Target: the type VI secretion system lipoprotein TssJ from Piscirickettsia salmonis: MHLNVSATDHLNPDINRHPSPVVMYLYTMKQRELFDLANFKSLTNPSKTLDDSLVKSYIFEIYPGQAKALSLPLTKTENYIGIFAAYRKLPSENWKKVIDISTHPSSVTLTIKLDSNTMHINQ

Starting minibinder: MNQFEIQIRLLGRVFGSPEEHKKMEEILDNMNMSEELGEEILSELVDAIEEGGNFQKFLVYLEKQAQ

Co-folded model of the target and the binder:
Amino acid sequence: MHLNVSATDHLNPDINRHPSPVVMYLYTMKQRELFDLANFKSLTNPSKTLDDSLVKSYIFEIYPGQAKALSLPLTKTENYIGIFAAYRKLPSENWKKVIDISTHPSSVTLTIKLDSNTMHINQ
Amino acid sequence: MNQFEIQIRLLGRVFGSPEEHKKMEEILDNMNMSEELGEEILSELVDAIEEGGNFQKFLVYLEKQAQ
Repeated sequence: MHLNVSATDHLNPDINRHPSPVVMYLYTMKQRELFDLANFKSLTNPSKTLDDSLVKSYIFEIYPGQAKALSLPLTKTENYIGIFAAYRKLPSENWKKVIDISTHPSSVTLTIKLDSNTMHINQ
Repeated sequence: MNQFEIQIRLLGRVFGSPEEHKKMEEILDNMNMSEELGEEILSELVDAIEEGGNFQKFLVYLEKQAQ
């Protein structure tokens, strides 16, 4: 799997409007249902929350204006990618994303854009 | 370092000011953090984040755990 991650210069502003980094979480999973039901707090312990659905967990620190290209291994048991970022202000909706990779396990490219307060993912 | 301590250090940097982050790092460097304690501390940090960010309250809690 290839990840292209980029962040705005005005990423995750504090109360004084200064940009700050975000922590981005990426989980590979057999099934998506436990991730869909989980809240942010429970997902900070992915082994307990996702149980046997969890295959791999990754944590990235992304800085304002940063761009990263990464390659991560995938196996045939990984059917879903769960992604979320720990912004200072988590939106009440759409703070986490799930990507179904079960039909395209051999060539997955994700483009992740971190805006000031939201994350966008394109395949 | 256990996964909870890694998250505490990363999230504290995102959430706190540079001065608050530096103070947190000093406290953490003088702790012996088990996985059980790390999970408990991380839970408190996440609660502080979700409540709109009283990092000073989290630092007071953290100092008590280091004693």

All structures and binding effects here are computed, and experiments would be needed to confirm them.

## Mutant 1

Are aspartate in place of Ser43 and leucine in place of Asp47, both in the binder's third helix, bad news for binding?

Result: Yes, predicted binding suffers. Ser43 hydrogen-bonds to the target's Lys41, and Asp47 forms a salt bridge with it. The new aspartate merely rests against that lysine, and the leucine finds no lasting partner. Moving the negative charge apparently fails to replace the original polar pairing.

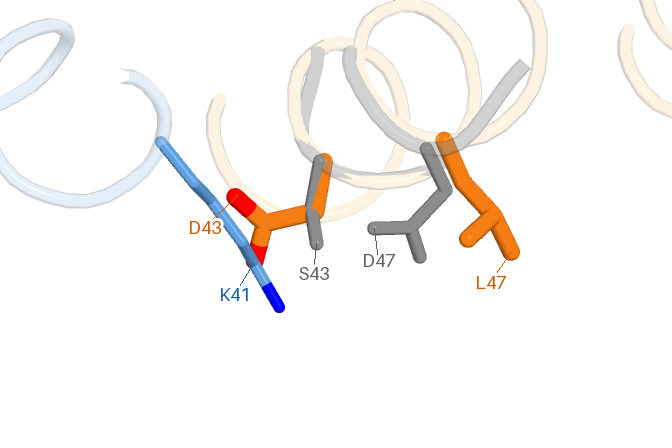
Aspartate in place of Ser43 and leucine in place of Asp47 near Lys41, with old side chains gray, new ones orange and target residues blue. These views use one predicted model apiece and draw its polar contacts as dashes; some don't hold up in repeat predictions, and the text doesn't count them.

## Mutant 2

With arginine in place of Gln7 in the binder's first helix, is the mutant stronger or weaker than the best design so far?

Result: Much weaker, by prediction. Gln7 lies against the target's Tyr25, Thr44 and Ile59, hydrogen-bonding to Tyr25 and the Thr44 backbone. With arginine, the binder cannot be placed reliably. A long, charged side chain probably cannot reproduce the fit of glutamine's neutral amide.

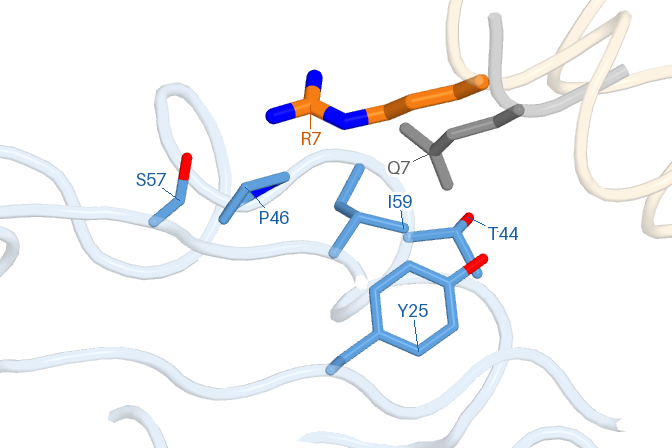
Arginine in place of Gln7, with the target's Tyr25, Thr44 and Ile59.

## Mutant 3

Does asparagine in place of Leu10, in the binder's first helix, bring about stronger binding?

Result: No, predicted binding weakens. Leucine leans on the target's Glu61, whereas asparagine only grazes Val23, Ile59 and Glu61. These strand residues offer a partly nonpolar surface that a small polar group probably covers poorly.

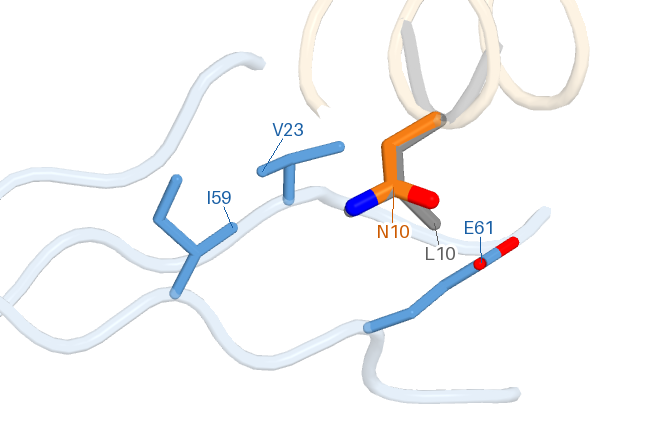
Asparagine in place of Leu10, with the target's Val23, Ile59 and Glu61.

## Mutant 4

Is tyrosine in place of Phe4, early in the binder's first helix, bad news for binding?

Result: No, predicted binding is about the same, and the mutation is not kept. Phenylalanine rests against Asn45 in a target loop, while tyrosine hydrogen-bonds to it. The binder's Val14 and Leu42 lose contact with the target's Pro21 and Thr44, respectively, which may offset the new bond.

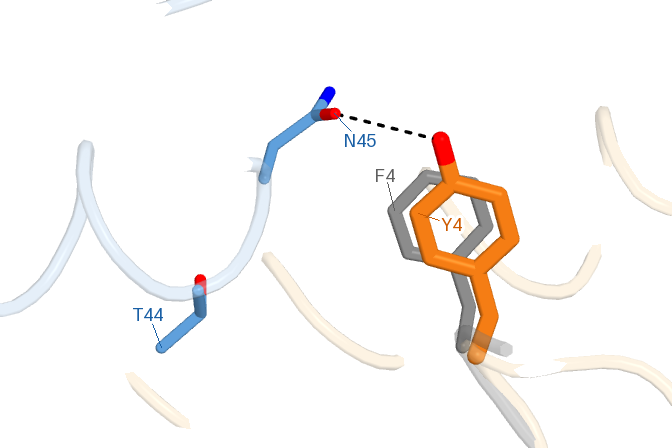
Tyrosine in place of Phe4, with the target's Thr44 and Asn45.

## Mutant 5

Which better describes the mutant with arginine in place of Phe15 (first helix) and methionine in place of Glu39 (third helix): stronger or weaker?

Result: A weaker binder is predicted. Phe15's backbone hydrogen bond to the target's Arg88 and Glu39's hydrogen bond to the target's Asn45 both fade to glancing contacts. The binder's Val14 also leaves the target's Val22. Two arginines may repel, and methionine is poor at hydrogen bonding, so either mutation could be responsible.

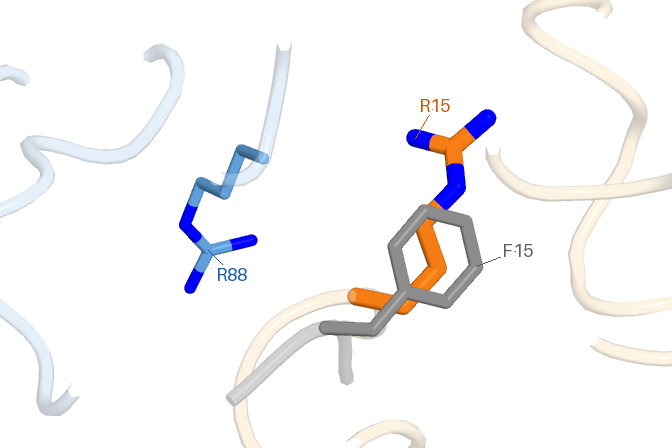
Arginine in place of Phe15, with the target's Arg88.

## Mutant 6

Does methionine in place of the binder's Gln7 improve on the best design so far?

Result: No, computed binding falls sharply, and no dependable bound arrangement emerges. Methionine is close to glutamine in size but lacks the amide that bonds to the target's Tyr25 and Thr44. Filling the space is apparently not enough.

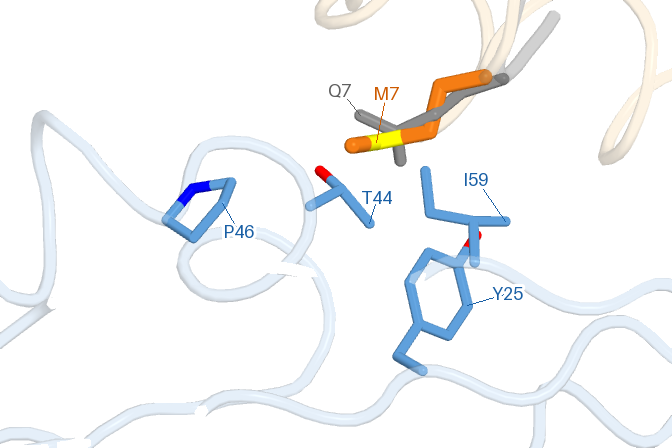
Methionine in place of Gln7, with the target's Tyr25, Thr44 and Ile59.

## Mutant 7

Do arginine in place of Gln3 (first helix) and lysine in place of Glu50 (third helix) spell trouble for binding?

Result: Yes, modelled binding suffers. Gln3 only brushes the target, while arginine hydrogen-bonds to its Asn45 and Ser47. However, lysine loses Glu50's light contact with the target's Phe40 and Lys41, and the binder's Arg13 no longer nestles against the target's Glu61. Positive charge near Lys41 may be unwelcome, though the two mutations cannot be separated.

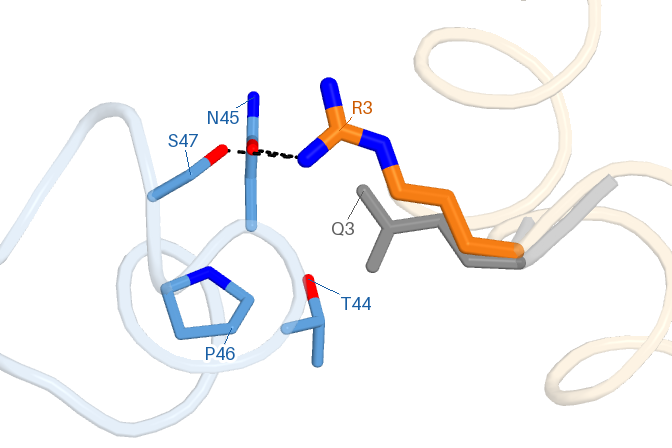
Arginine in place of Gln3, with the target's Asn45 and Ser47.

## Mutant 8

Do histidine in place of Gln7 and glutamine in place of Val46, in the binder's third helix, make a stronger binder or a weaker one?

Result: A far weaker one is predicted, with no trustworthy placement on the target. Histidine's rigid ring may miss Gln7's hydrogen bonds. Val46 normally sits against Phe40 and Lys41 on a target helix, where a polar amide could be a poor substitute. Either change could contribute.

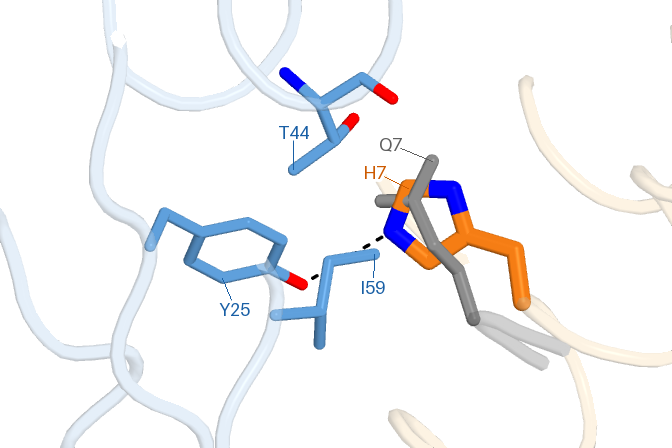
Histidine in place of Gln7, with the target's Tyr25, Thr44 and Ile59.

## Mutant 9

Does leucine in place of the binder's Phe4 strengthen binding?

Result: No, predicted binding weakens greatly. Leucine does not hold Phe4's contact with the target's Asn45, and the binder's Glu39 loses its hydrogen bond to the same residue. A new contact between binder Val46 and target Thr44 does not compensate. Since tyrosine is tolerated, an aromatic ring seems to matter here.

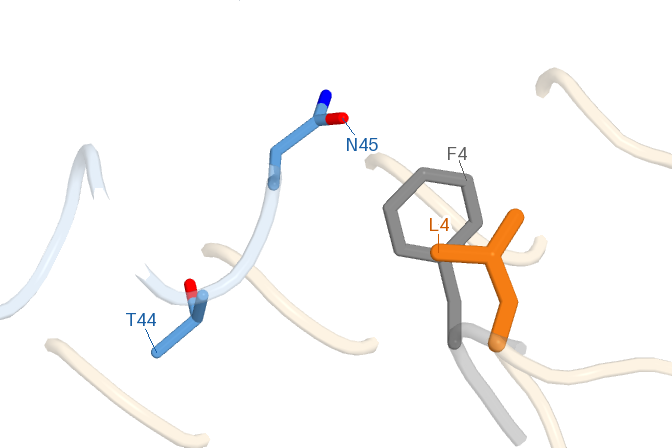
Leucine in place of Phe4, with the target's Thr44 and Asn45.

## Mutant 10

Is aspartate in place of the binder's Gln7 bad news for binding?

Result: Yes, the predicted loss is large. Aspartate keeps only the contact with the target's Ile59, probably because it is too short for glutamine's hydrogen bonds and cannot donate one. Gains elsewhere, including a salt bridge from binder Glu39 to target Lys48, do not make up for this.

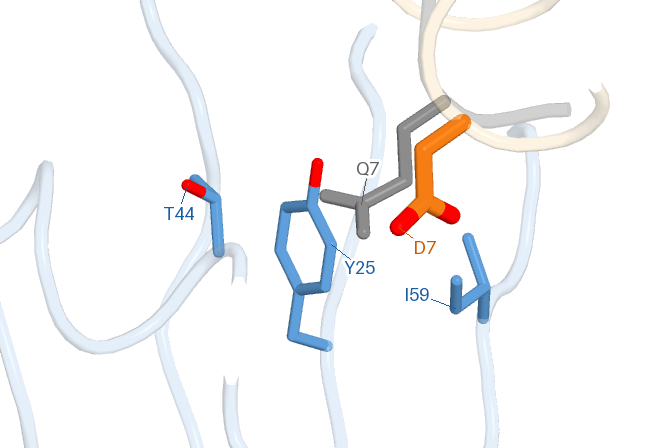
Aspartate in place of Gln7, with the target's Tyr25, Thr44 and Ile59.

## Mutant 11

With serine in place of Leu10 and aspartate in place of Phe15, is the binder stronger or weaker than the best design so far?

Result: Weaker, as modelled. Aspartate trades a backbone hydrogen bond for a salt bridge with the target's Arg88, but serine only skims the target's Val23 and Glu61. The binder's Arg13 and Val14 also lose packing contacts. The salt bridge seems unable to repay the lost nonpolar bulk, though neither mutation is tested alone.

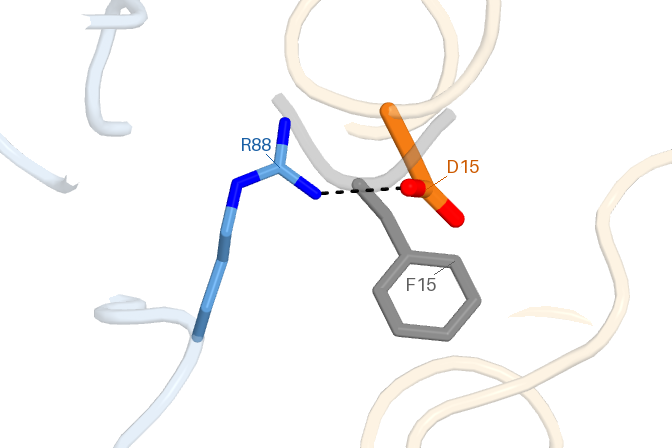
Aspartate in place of Phe15, with the target's Arg88.

## Mutant 12

Does proline in place of the binder's Gln7 lead to tighter binding?

Result: No, predicted binding drops steeply. Proline touches the target's Ile59 but forms neither of glutamine's hydrogen bonds, and it may distort the helix. As with aspartate, binder Glu39 pairs with target Lys48 without rescuing the design.

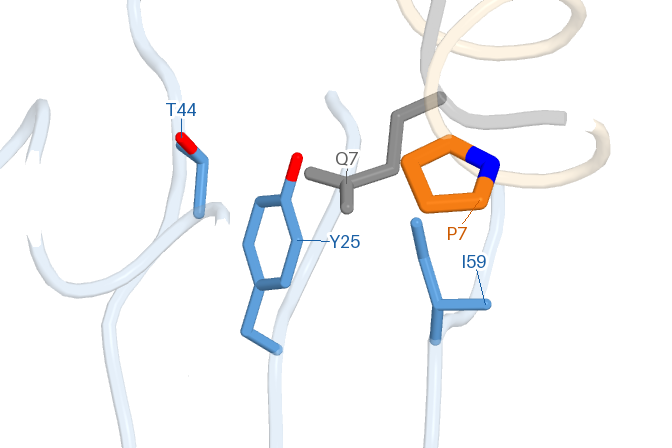
Proline in place of Gln7, with the target's Tyr25, Thr44 and Ile59.

## Mutant 13

Are valine in place of Phe4 and isoleucine in place of Arg13, both in the binder's first helix, bad news for binding?

Result: Yes, computed binding suffers badly. Valine loses the target's Asn45, as does the binder's Glu39, echoing the leucine mutant. Isoleucine reaches the target's Pro21 but gives up Arg13's salt bridge with the target's Glu61. Both the missing ring and the missing charge may contribute.

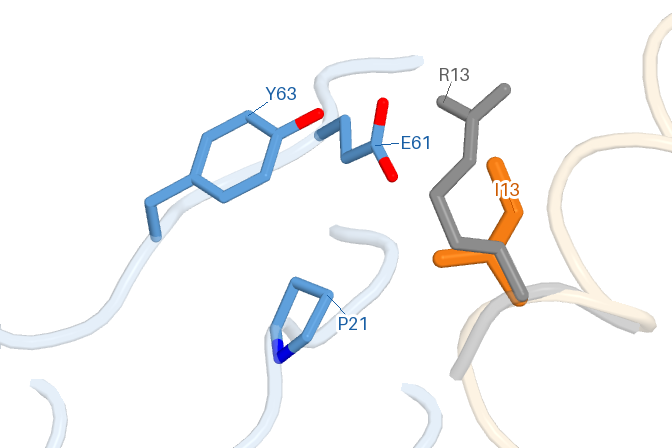
Isoleucine in place of Arg13, with the target's Pro21, Glu61 and Tyr63.

## Mutant 14

Is the mutant with tryptophan in place of Glu39 and aspartate in place of Leu42, both in the third helix, a stronger binder or a weaker one?

Result: Much weaker by prediction, and how it would sit on the target is uncertain. Glu39 normally hydrogen-bonds to the target's Asn45, and Leu42 covers the target's Thr44. A bulky ring at the polar contact or a charge at the nonpolar one could each disrupt this patch.

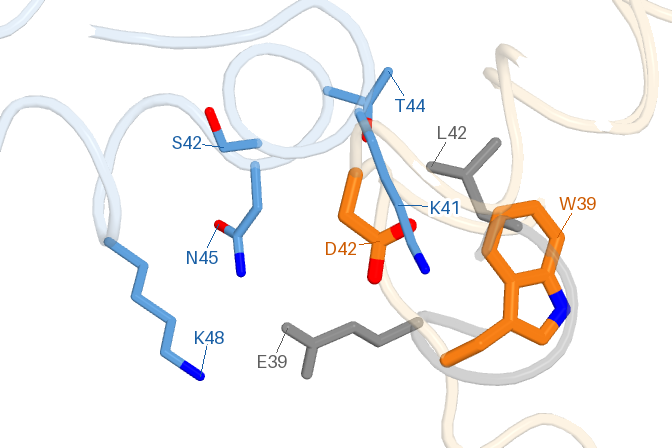
Tryptophan in place of Glu39 and aspartate in place of Leu42, laid onto the earlier design's pose near the target's Thr44 and Asn45.

## Mutant 15

Does alanine in place of Val14, in the binder's first helix, bring about stronger binding?

Result: Yes, stronger binding is predicted, and this becomes the best design so far. Alanine keeps the contact with the target's Pro21 and the backbone hydrogen bond to its Arg88, giving up only Val22. The contacts do not explain the gain. Alanine may fit more easily, and it favors helices more than valine does.

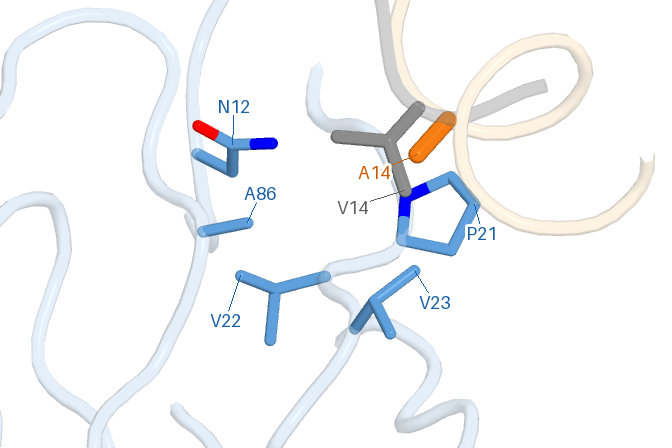
Alanine in place of Val14, with the target's Pro21, Val22 and Val23.

## Mutant 16

Do methionine in place of Leu10 and valine in place of Ala14 hurt binding relative to the best design so far?

Result: Yes, predicted binding suffers, so alanine stays. Methionine trades the target's Glu61 for its Val23 and Ile59, and valine regains the target's Val22. Restoring valine undoes a favorable mutation and could explain the decline, leaving methionine's own effect unclear.

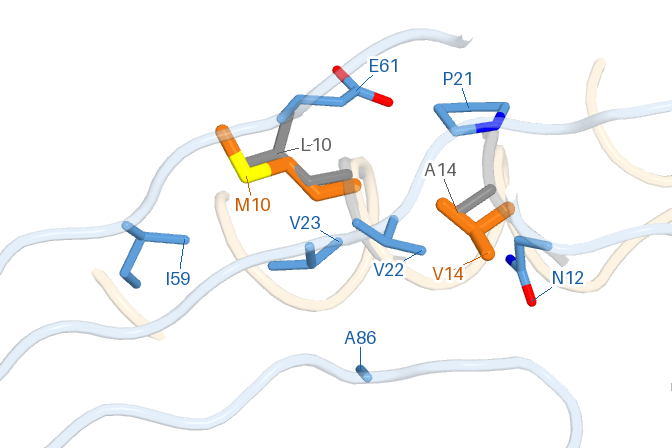
Methionine in place of Leu10 and valine in place of Ala14, with the target's Pro21, Val22, Val23, Ile59 and Glu61.

## Mutant 17

With phenylalanine in place of Leu10 and methionine in place of Gly16, in the loop after the first helix, is the binder stronger or weaker?

Result: A stronger binder is predicted, and both mutations are kept. Phenylalanine retains leucine's contact with the target's Glu61 and extends across Val23 and Ile59. Methionine brushes the target's Arg88, where glycine has no steady contact, while binder Ala14 slips off target Pro21. The ring's wider coverage is a plausible cause, but neither mutation is isolated.

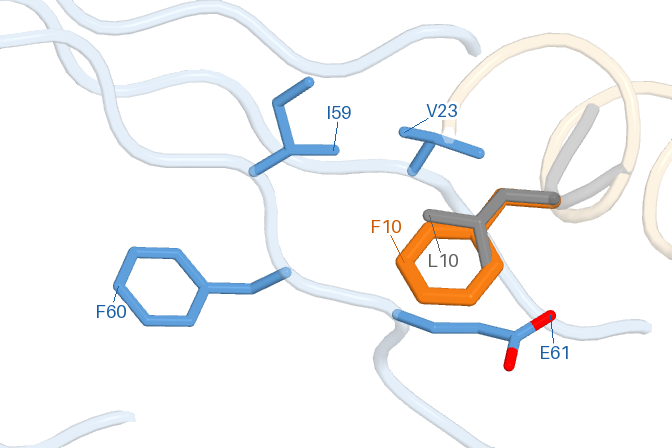
Phenylalanine in place of Leu10, with the target's Val23, Ile59 and Glu61.

## What the predictions favor

The best design overall carries Phe10, Ala14 and Met16, and is predicted to bind far better than the start, with a confidently modelled interface: MNQFEIQIRFLGRAFMSPEEHKKMEEILDNMNMSEELGEEILSELVDAIEEGGNFQKFLVYLEKQAQ

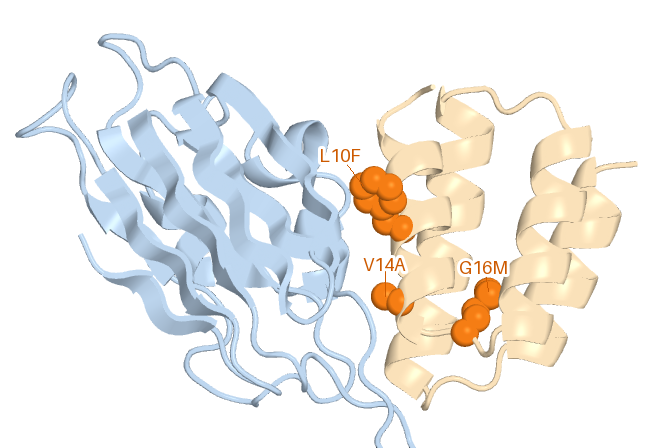
The final complex, with the target pale blue, the binder pale orange and the side chains that differ from the start as orange spheres.

In the binder's first helix, the predictions favor glutamine at 7, bonded to the target's Tyr25 and Thr44; every replacement tried fares far worse. They also favor an aromatic ring at 4 beside the target's Asn45, and alanine over valine at 14. Phenylalanine at 10, tested only together with Met16, joins Leu11 against the target's Val23. In the best design, Arg13 bonds to the target's Glu61 and Tyr63, and Phe15 lies along the target's Ala86, Tyr87 and Arg88.

In the third helix, the evidence comes from paired mutations. It favors keeping Glu39 for the target's Asn45, Ser43 and Asp47 for its Lys41, and nonpolar Leu42 and Val46 against its helix from Phe40 to Thr44.

The changes to avoid are replacing Gln7, removing the ring at 4, putting a small polar residue at 10, and giving up established contacts for the sake of a new hydrogen bond or salt bridge.